User: The target is the RovC-like DNA-binding domain protein, a T6SS transcription factor from Alphaproteobacteria, and the design is a 67-residue minibinder.

Target: MGHSTPQFLDEPPQGQKLTSYDREHMTLYLRLLDADRDGADWREAVQILFGLNPDLDPEKCRQIHHTHLARAKWMTEHGYRELLRKDKSH

Starting design: SAKEDLKSLIRIVERLEKNAKSEEQRSKFRFLYDFLLEILAESDGFSEERLERVVRFMAGLARIVAN

Computed backbone of the complex, before any changes:
Amino acid sequence: MGHSTPQFLDEPPQGQKLTSYDREHMTLYLRLLDADRDGADWREAVQILFGLNPDLDPEKCRQIHHTHLARAKWMTEHGYRELLRKDKSH
Amino acid sequence: SAKEDLKSLIRIVERLEKNAKSEEQRSKFRFLYDFLLEILAESDGFSEERLERVVRFMAGLARIVAN
């Protein structure tokens, strides 16, 4: 029973809808946003958050970091104020 | 405060789940609701800035699911 599949795709499934991949990686997205706010280097973030060695395949690791951070930011930017504003109506 | 925004978001997501237009949408809102309750349970350990960031992220997800 030692078989495992990769936990992380090179790029989260693209699209305008919340996917099952997104739901499985919610904590990862939040940690990426925390690291980005704190100014962490992408190599440090990919090693700590994804468990990858950026020296072995730096282009892939950079891609993985960039694509997942971009998705987390896209989620953050799509409706916070609009959704809370609607709560104030009736 | 970020904690009051979190509580407001929980109420919003609860309403969205009850008014969901499909079982798929309802299931997604239920997932978000449960995740938000875990955040609330741990919220005293968050800085105001971190909690605001988390609330903003979760609100964006709720809007995505609502669309």

How does the binder sit?

Model: Its third helix supplies most contacts, with F57 against target M26, Y29, L30, L33 and M75, and with R50 and R53 pairing with target D34. Its second helix adds F31 and F35 around target M26. Every structure and binding effect here comes from computation, not experiment.

User: In helix 3, binder I64 rests against target K17, L18, W74 and M75. Does I64→L cost us any binding?

Model: Yes, predicted binding falls. The variant has no reliable pose, so contacts cannot explain why.

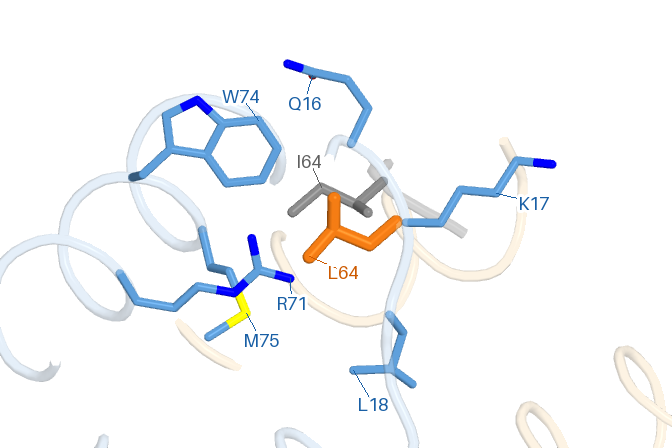
I64→L near target K17, L18, W74 and M75, with the old side chain gray, the new one orange and target residues blue. In every panel, a dashed line is a polar contact in that particular model; the text goes by what most predictions agree on, which may be fewer bonds.

User: Binder R53 pairs with target D34 but lies beside the like-charged target R37. What does R53→Q do to affinity?

Model: Nothing meaningful; predicted affinity holds steady. Glutamine touches target L33 instead. Losing an attraction and a repulsion together may even out.

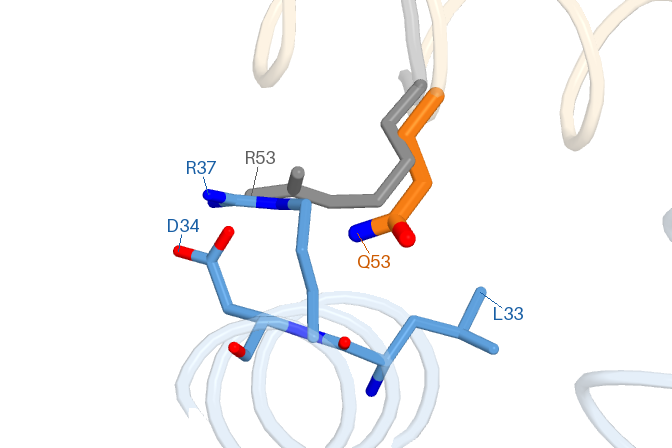
R53→Q with target L33, D34 and R37.

User: Binder V55, in helix 3, has no lasting target contact. Does V55→T reduce affinity?

Model: Yes, modelled affinity seems to decrease, and no dependable pose emerges. A polar side chain might disturb the binder's own packing.

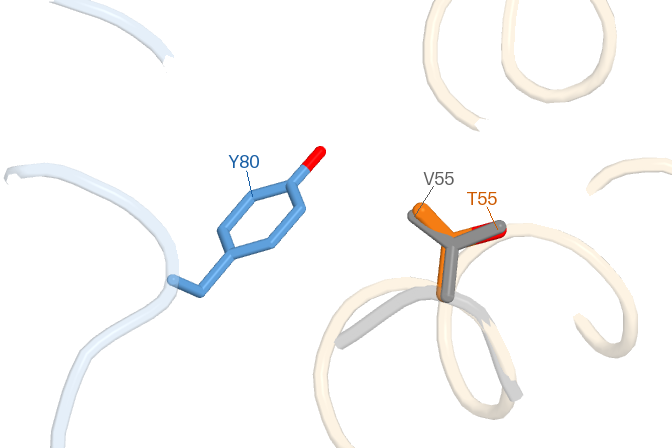
V55→T with target Y80.

User: Binder S8, in helix 1, grazes target L84. Does S8→K cost us anything?

Model: No cost; computed binding holds. Lysine reaches target D87, apparently too peripheral a contact to matter. The starting design remains the running best.

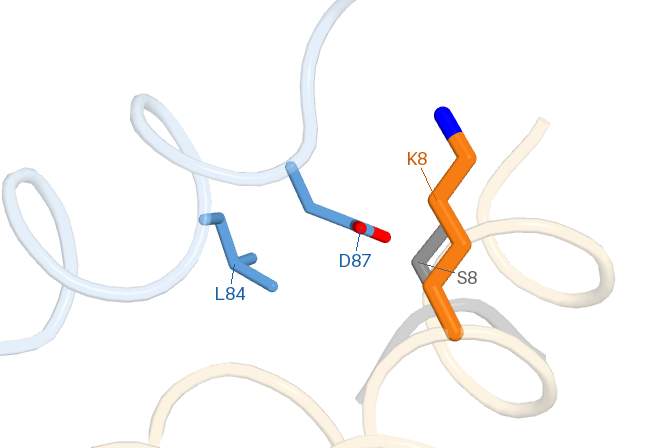
S8→K with target L84 and D87.

User: Binder V54, in helix 3, leans on target L30. What does V54→H do to affinity?

Model: It raises predicted affinity greatly and joins the running best. Histidine keeps target L30 while contacting and hydrogen-bonding to target D34, and binder R53 gains target L33. The ring probably suits this boundary between oily and charged surface.

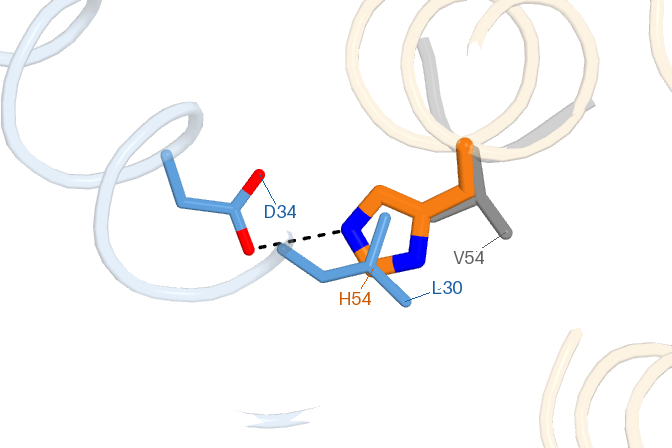
V54→H with target L30 and D34.

User: Binder F35 covers target M26 and L30. Does F35→L reduce affinity?

Model: Yes, predicted affinity drops sharply. Leucine reaches only target M26, which binder M58 no longer touches. Spanning this hydrophobic patch likely takes the larger ring.

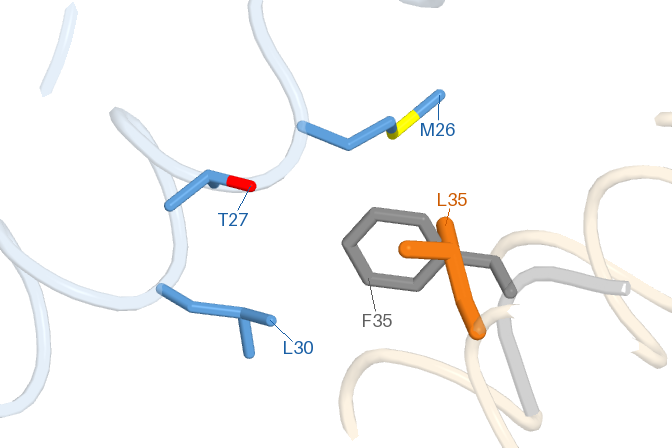
F35→L with target M26, T27 and L30.

User: Binder R56, in helix 3, lies against target Y80. Does R56→W cost us binding?

Model: Yes, some modelled binding is lost. Tryptophan touches target Y80 and L84, but binder H54 loses its packing against target D34. The bulk may shift the helix away from a more valuable contact.

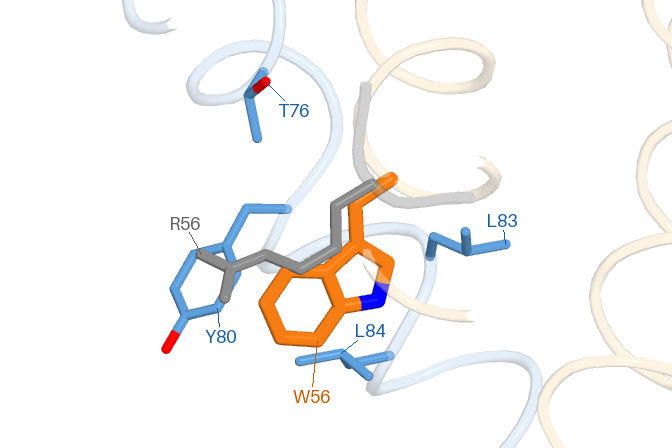
R56→W with target Y80 and L84.

User: Binder L32, in helix 2, only brushes target L18 and M26. What does L32→H do?

Model: It lowers expected affinity considerably. Histidine makes no steady target contact. Such faint lost contacts hardly explain the drop; leucine may also support the binder's fold.

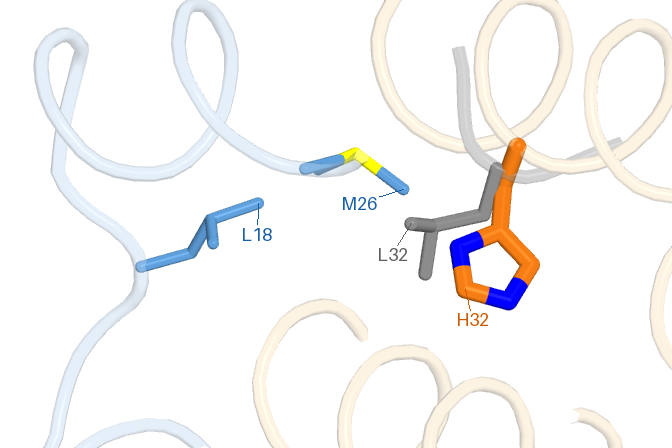
L32→H with target L18 and M26.

User: Binder I64 now touches target K17, L18 and W74. Does I64→W reduce affinity?

Model: Yes, computed affinity falls steeply. Tryptophan adds target Q16 and H78, hydrogen-bonding to the former's backbone, but binder R63 loses target G79 and binder V65 loses target L18. Since leucine also fares worse, the site probably favors isoleucine's particular shape.

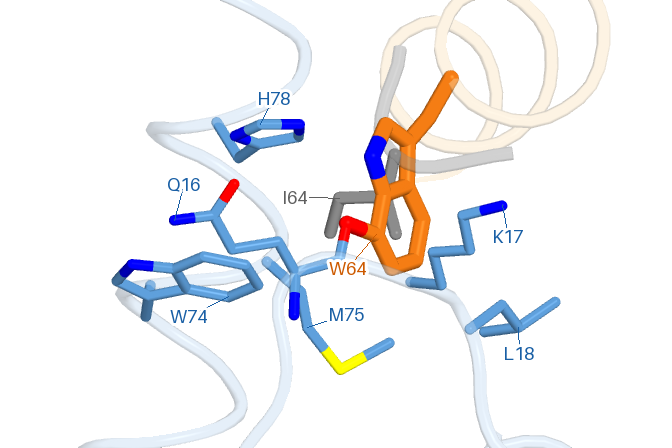
I64→W with target Q16, K17, L18, W74 and H78.

User: Binder K28, in helix 2, hydrogen-bonds to the backbone of target L18. Does K28→N cost us anything?

Model: No, it gains predicted binding and is carried forward. Asparagine rests on target L18, and both it and binder S27 hydrogen-bond to target R23, though binder M58 loses target M26. Removing a long, positive side chain near that arginine may be what helps.

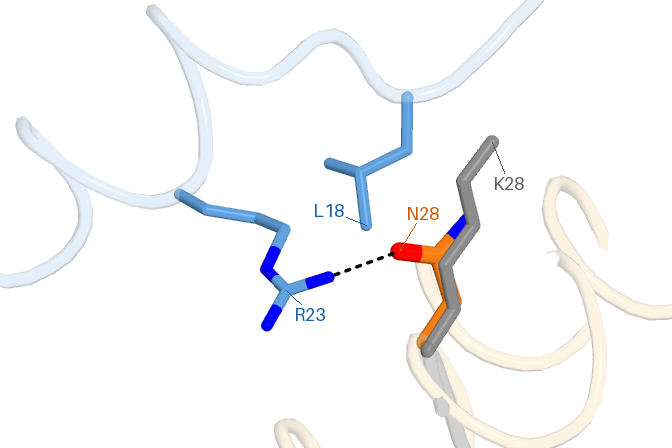
K28→N with target L18 and R23.

User: Binder R50 forms a salt bridge with target D34. What does R50→N do to affinity?

Model: It lowers it greatly in the prediction. Asparagine scarcely reaches target D34, and binder R53 stops packing there too. The position seems to need arginine's reach, charge or both.

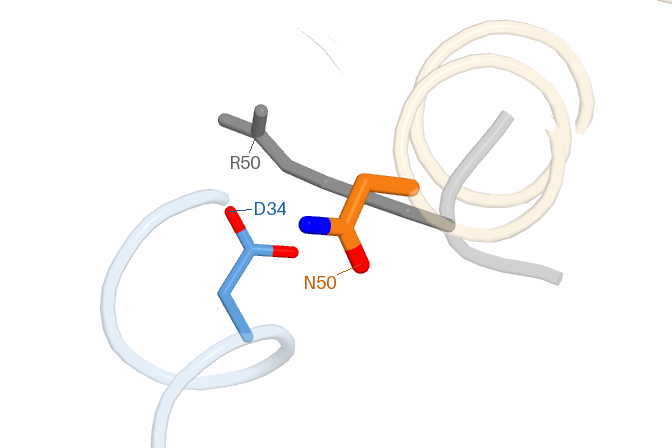
R50→N with target D34.

User: Binder E49, in helix 3, forms a salt bridge with target R37. Does E49→Q reduce affinity?

Model: No, modelled affinity seems steady. Glutamine lets go of the target, while binder D5 pairs with target K88 and binder L9 meets target L84. These may compensate, or the original bridge may contribute little.

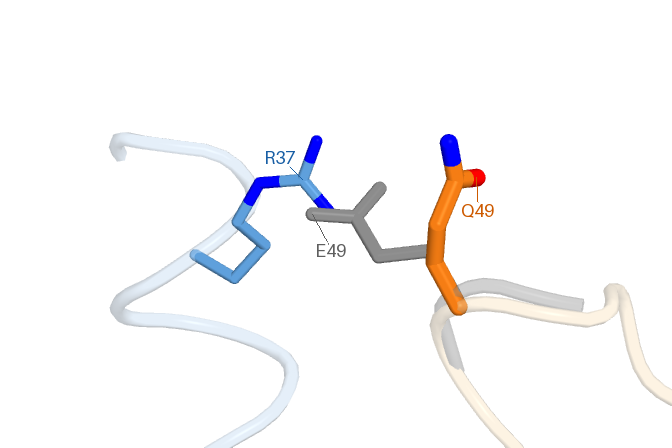
E49→Q with target R37.

User: Binder H54 touches target L30 and hydrogen-bonds to target D34. Does H54→F cost us binding?

Model: Yes, the predicted loss is large. Phenylalanine touches both residues but cannot make the hydrogen bond. Binder S27 loses target R23 and binder R53 loses target L33, although binder D5 bonds to target Y80. With valine also far behind, histidine's polarity looks important.

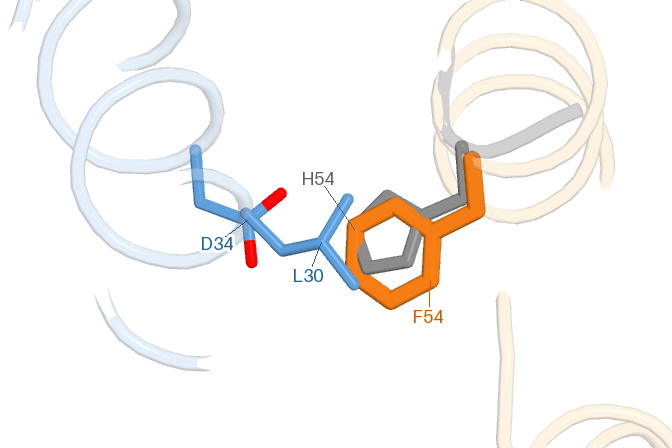
H54→F with target L30 and D34.

User: Binder L61, in helix 3, sits against target M26 and M75. What does L61→T do to affinity?

Model: It raises computed affinity, so the swap enters the running best. Threonine touches target L18 and M75, binder L32 and M58 settle onto target M26, and binder I64 gains target L18. A smaller side chain may let its neighbors close in.

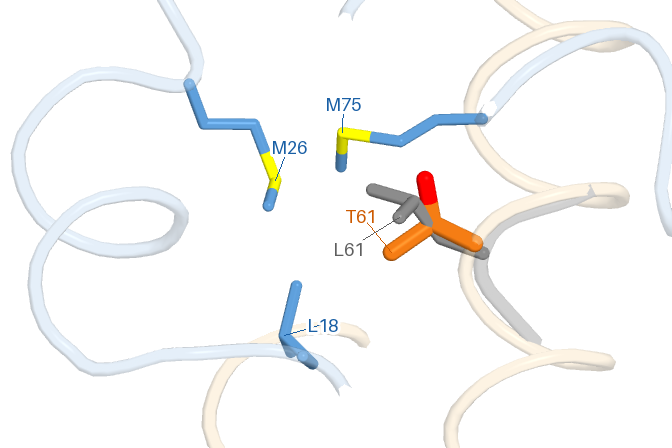
L61→T with target L18, M26 and M75.

User: Binder E52, in helix 3, has no regular target partner. Does E52→R reduce affinity?

Model: No, predicted affinity seems steady. Arginine only skims target Y80, so charge here probably matters little.

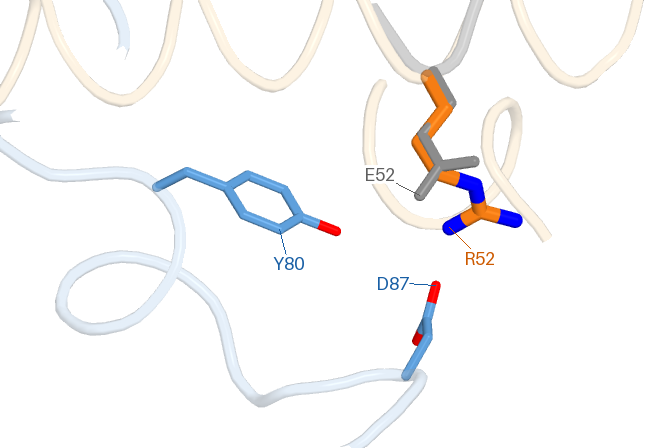
E52→R with target Y80 and D87.

User: Binder E49 still pairs with target R37. Does E49→S cost us anything?

Model: No cost; modelled binding holds. Serine loses the contact, while a backbone hydrogen bond appears between binder T61 and target M75. Together with the glutamine variant, this suggests the bridge is dispensable.

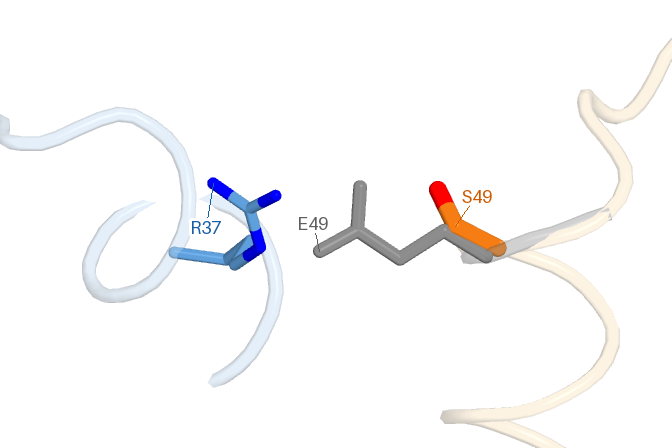
E49→S with target R37.

User: Binder I12, in helix 1, touches target L83. What does I12→R do?

Model: Nothing meaningful to expected affinity. Arginine finds no stable partner, and binder R63 loses its hydrogen bond to the backbone of target H78. Both lost contacts appear minor.

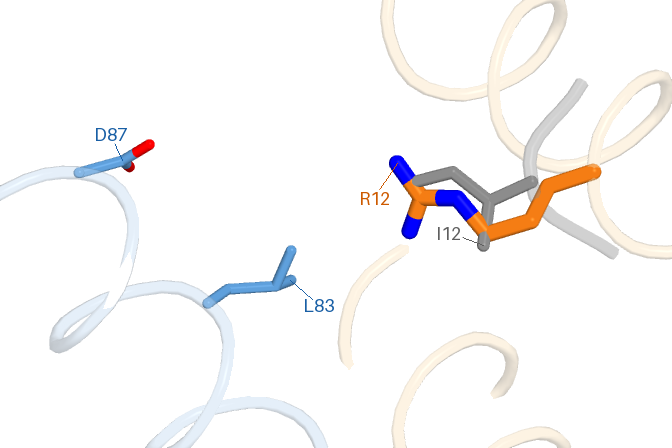
I12→R with target L83 and D87.

User: In the running best, binder R63 makes that bond from helix 3 and lies along target H78, G79 and E82. Does R63→M reduce affinity?

Model: No, computed affinity seems steady. Methionine touches target H78 and L83. New contacts may offset the loss: binder L9 meets target L84, and binder R56 and T61 hydrogen-bond to target Y80 and M75, respectively.

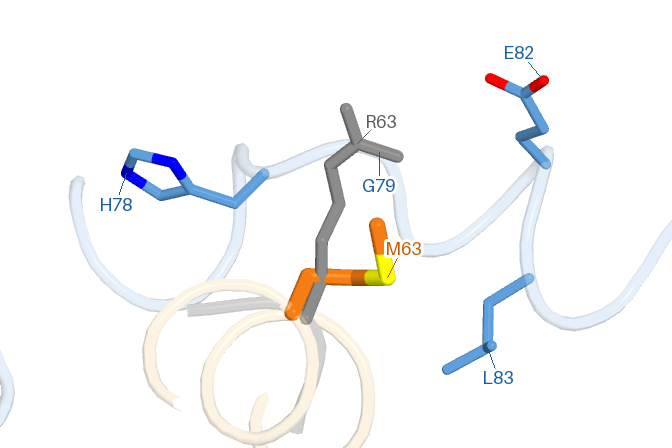
R63→M with target H78, G79, E82 and L83.

User: Binder N28 touches target L18 and hydrogen-bonds to target R23. Does N28→V cost us binding?

Model: No, predicted binding holds. Valine rests against target R23, which loses its hydrogen bonds from binder positions 27 and 28. Binder L32 and R63 also lose target M26 and G79, respectively. Asparagine's earlier gain may therefore owe more to removing lysine than to those bonds.

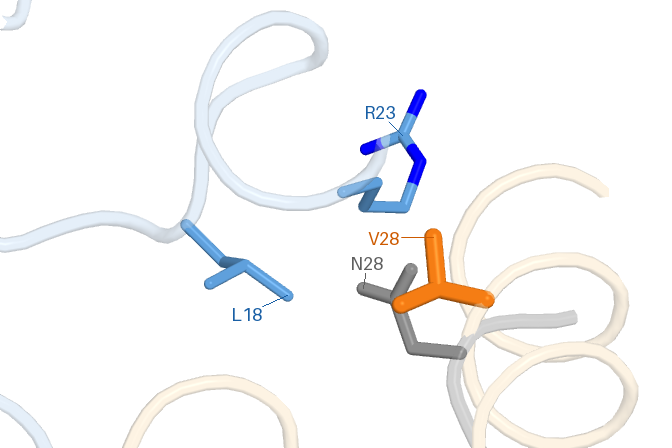
N28→V with target L18 and R23.

User: Which design comes out best overall?

Model: The one with K28→N + V54→H + L61→T. It is predicted to bind far better than the start, with a confidently modelled interface.

Final design: SAKEDLKSLIRIVERLEKNAKSEEQRSNFRFLYDFLLEILAESDGFSEERLERHVRFMAGTARIVAN

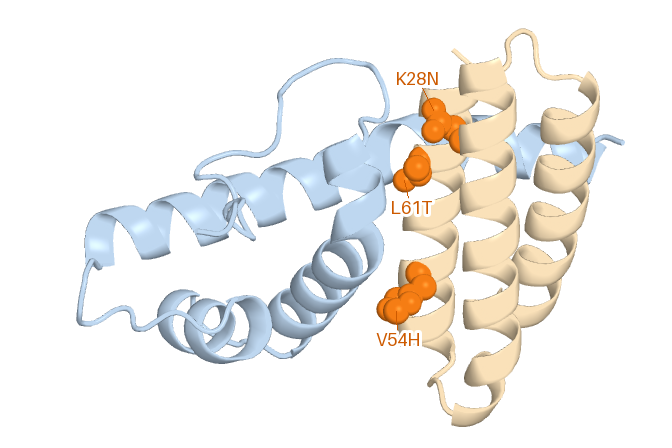
The final complex, with the target pale blue, the binder pale orange and the side chains changed by K28→N + V54→H + L61→T as orange spheres.

User: What does this target want from a binder?

Model: The predictions favor polar partners for target D34: a long, positive arginine at binder position 50 and a hydrogen-bonding histidine at 54. Beside these, they favor hydrophobic cover for target M26 and L30, with binder F35 aromatic and L32 nonpolar. Binder F31 and F57 share that patch, though no variant tests them. Around target L18, the preferred binder residues are isoleucine at 64, the small threonine at 61, and a short, neutral side chain at 28.

Binder positions 8, 12, 49, 52, 53 and 63 tolerate the swaps tried. The predictions argue against shortening binder F35 or R50, making L32 or V55 polar, making H54 nonpolar, or putting leucine at 64. They also disfavor tryptophan at 56 or 64, where its added contacts come with losses elsewhere.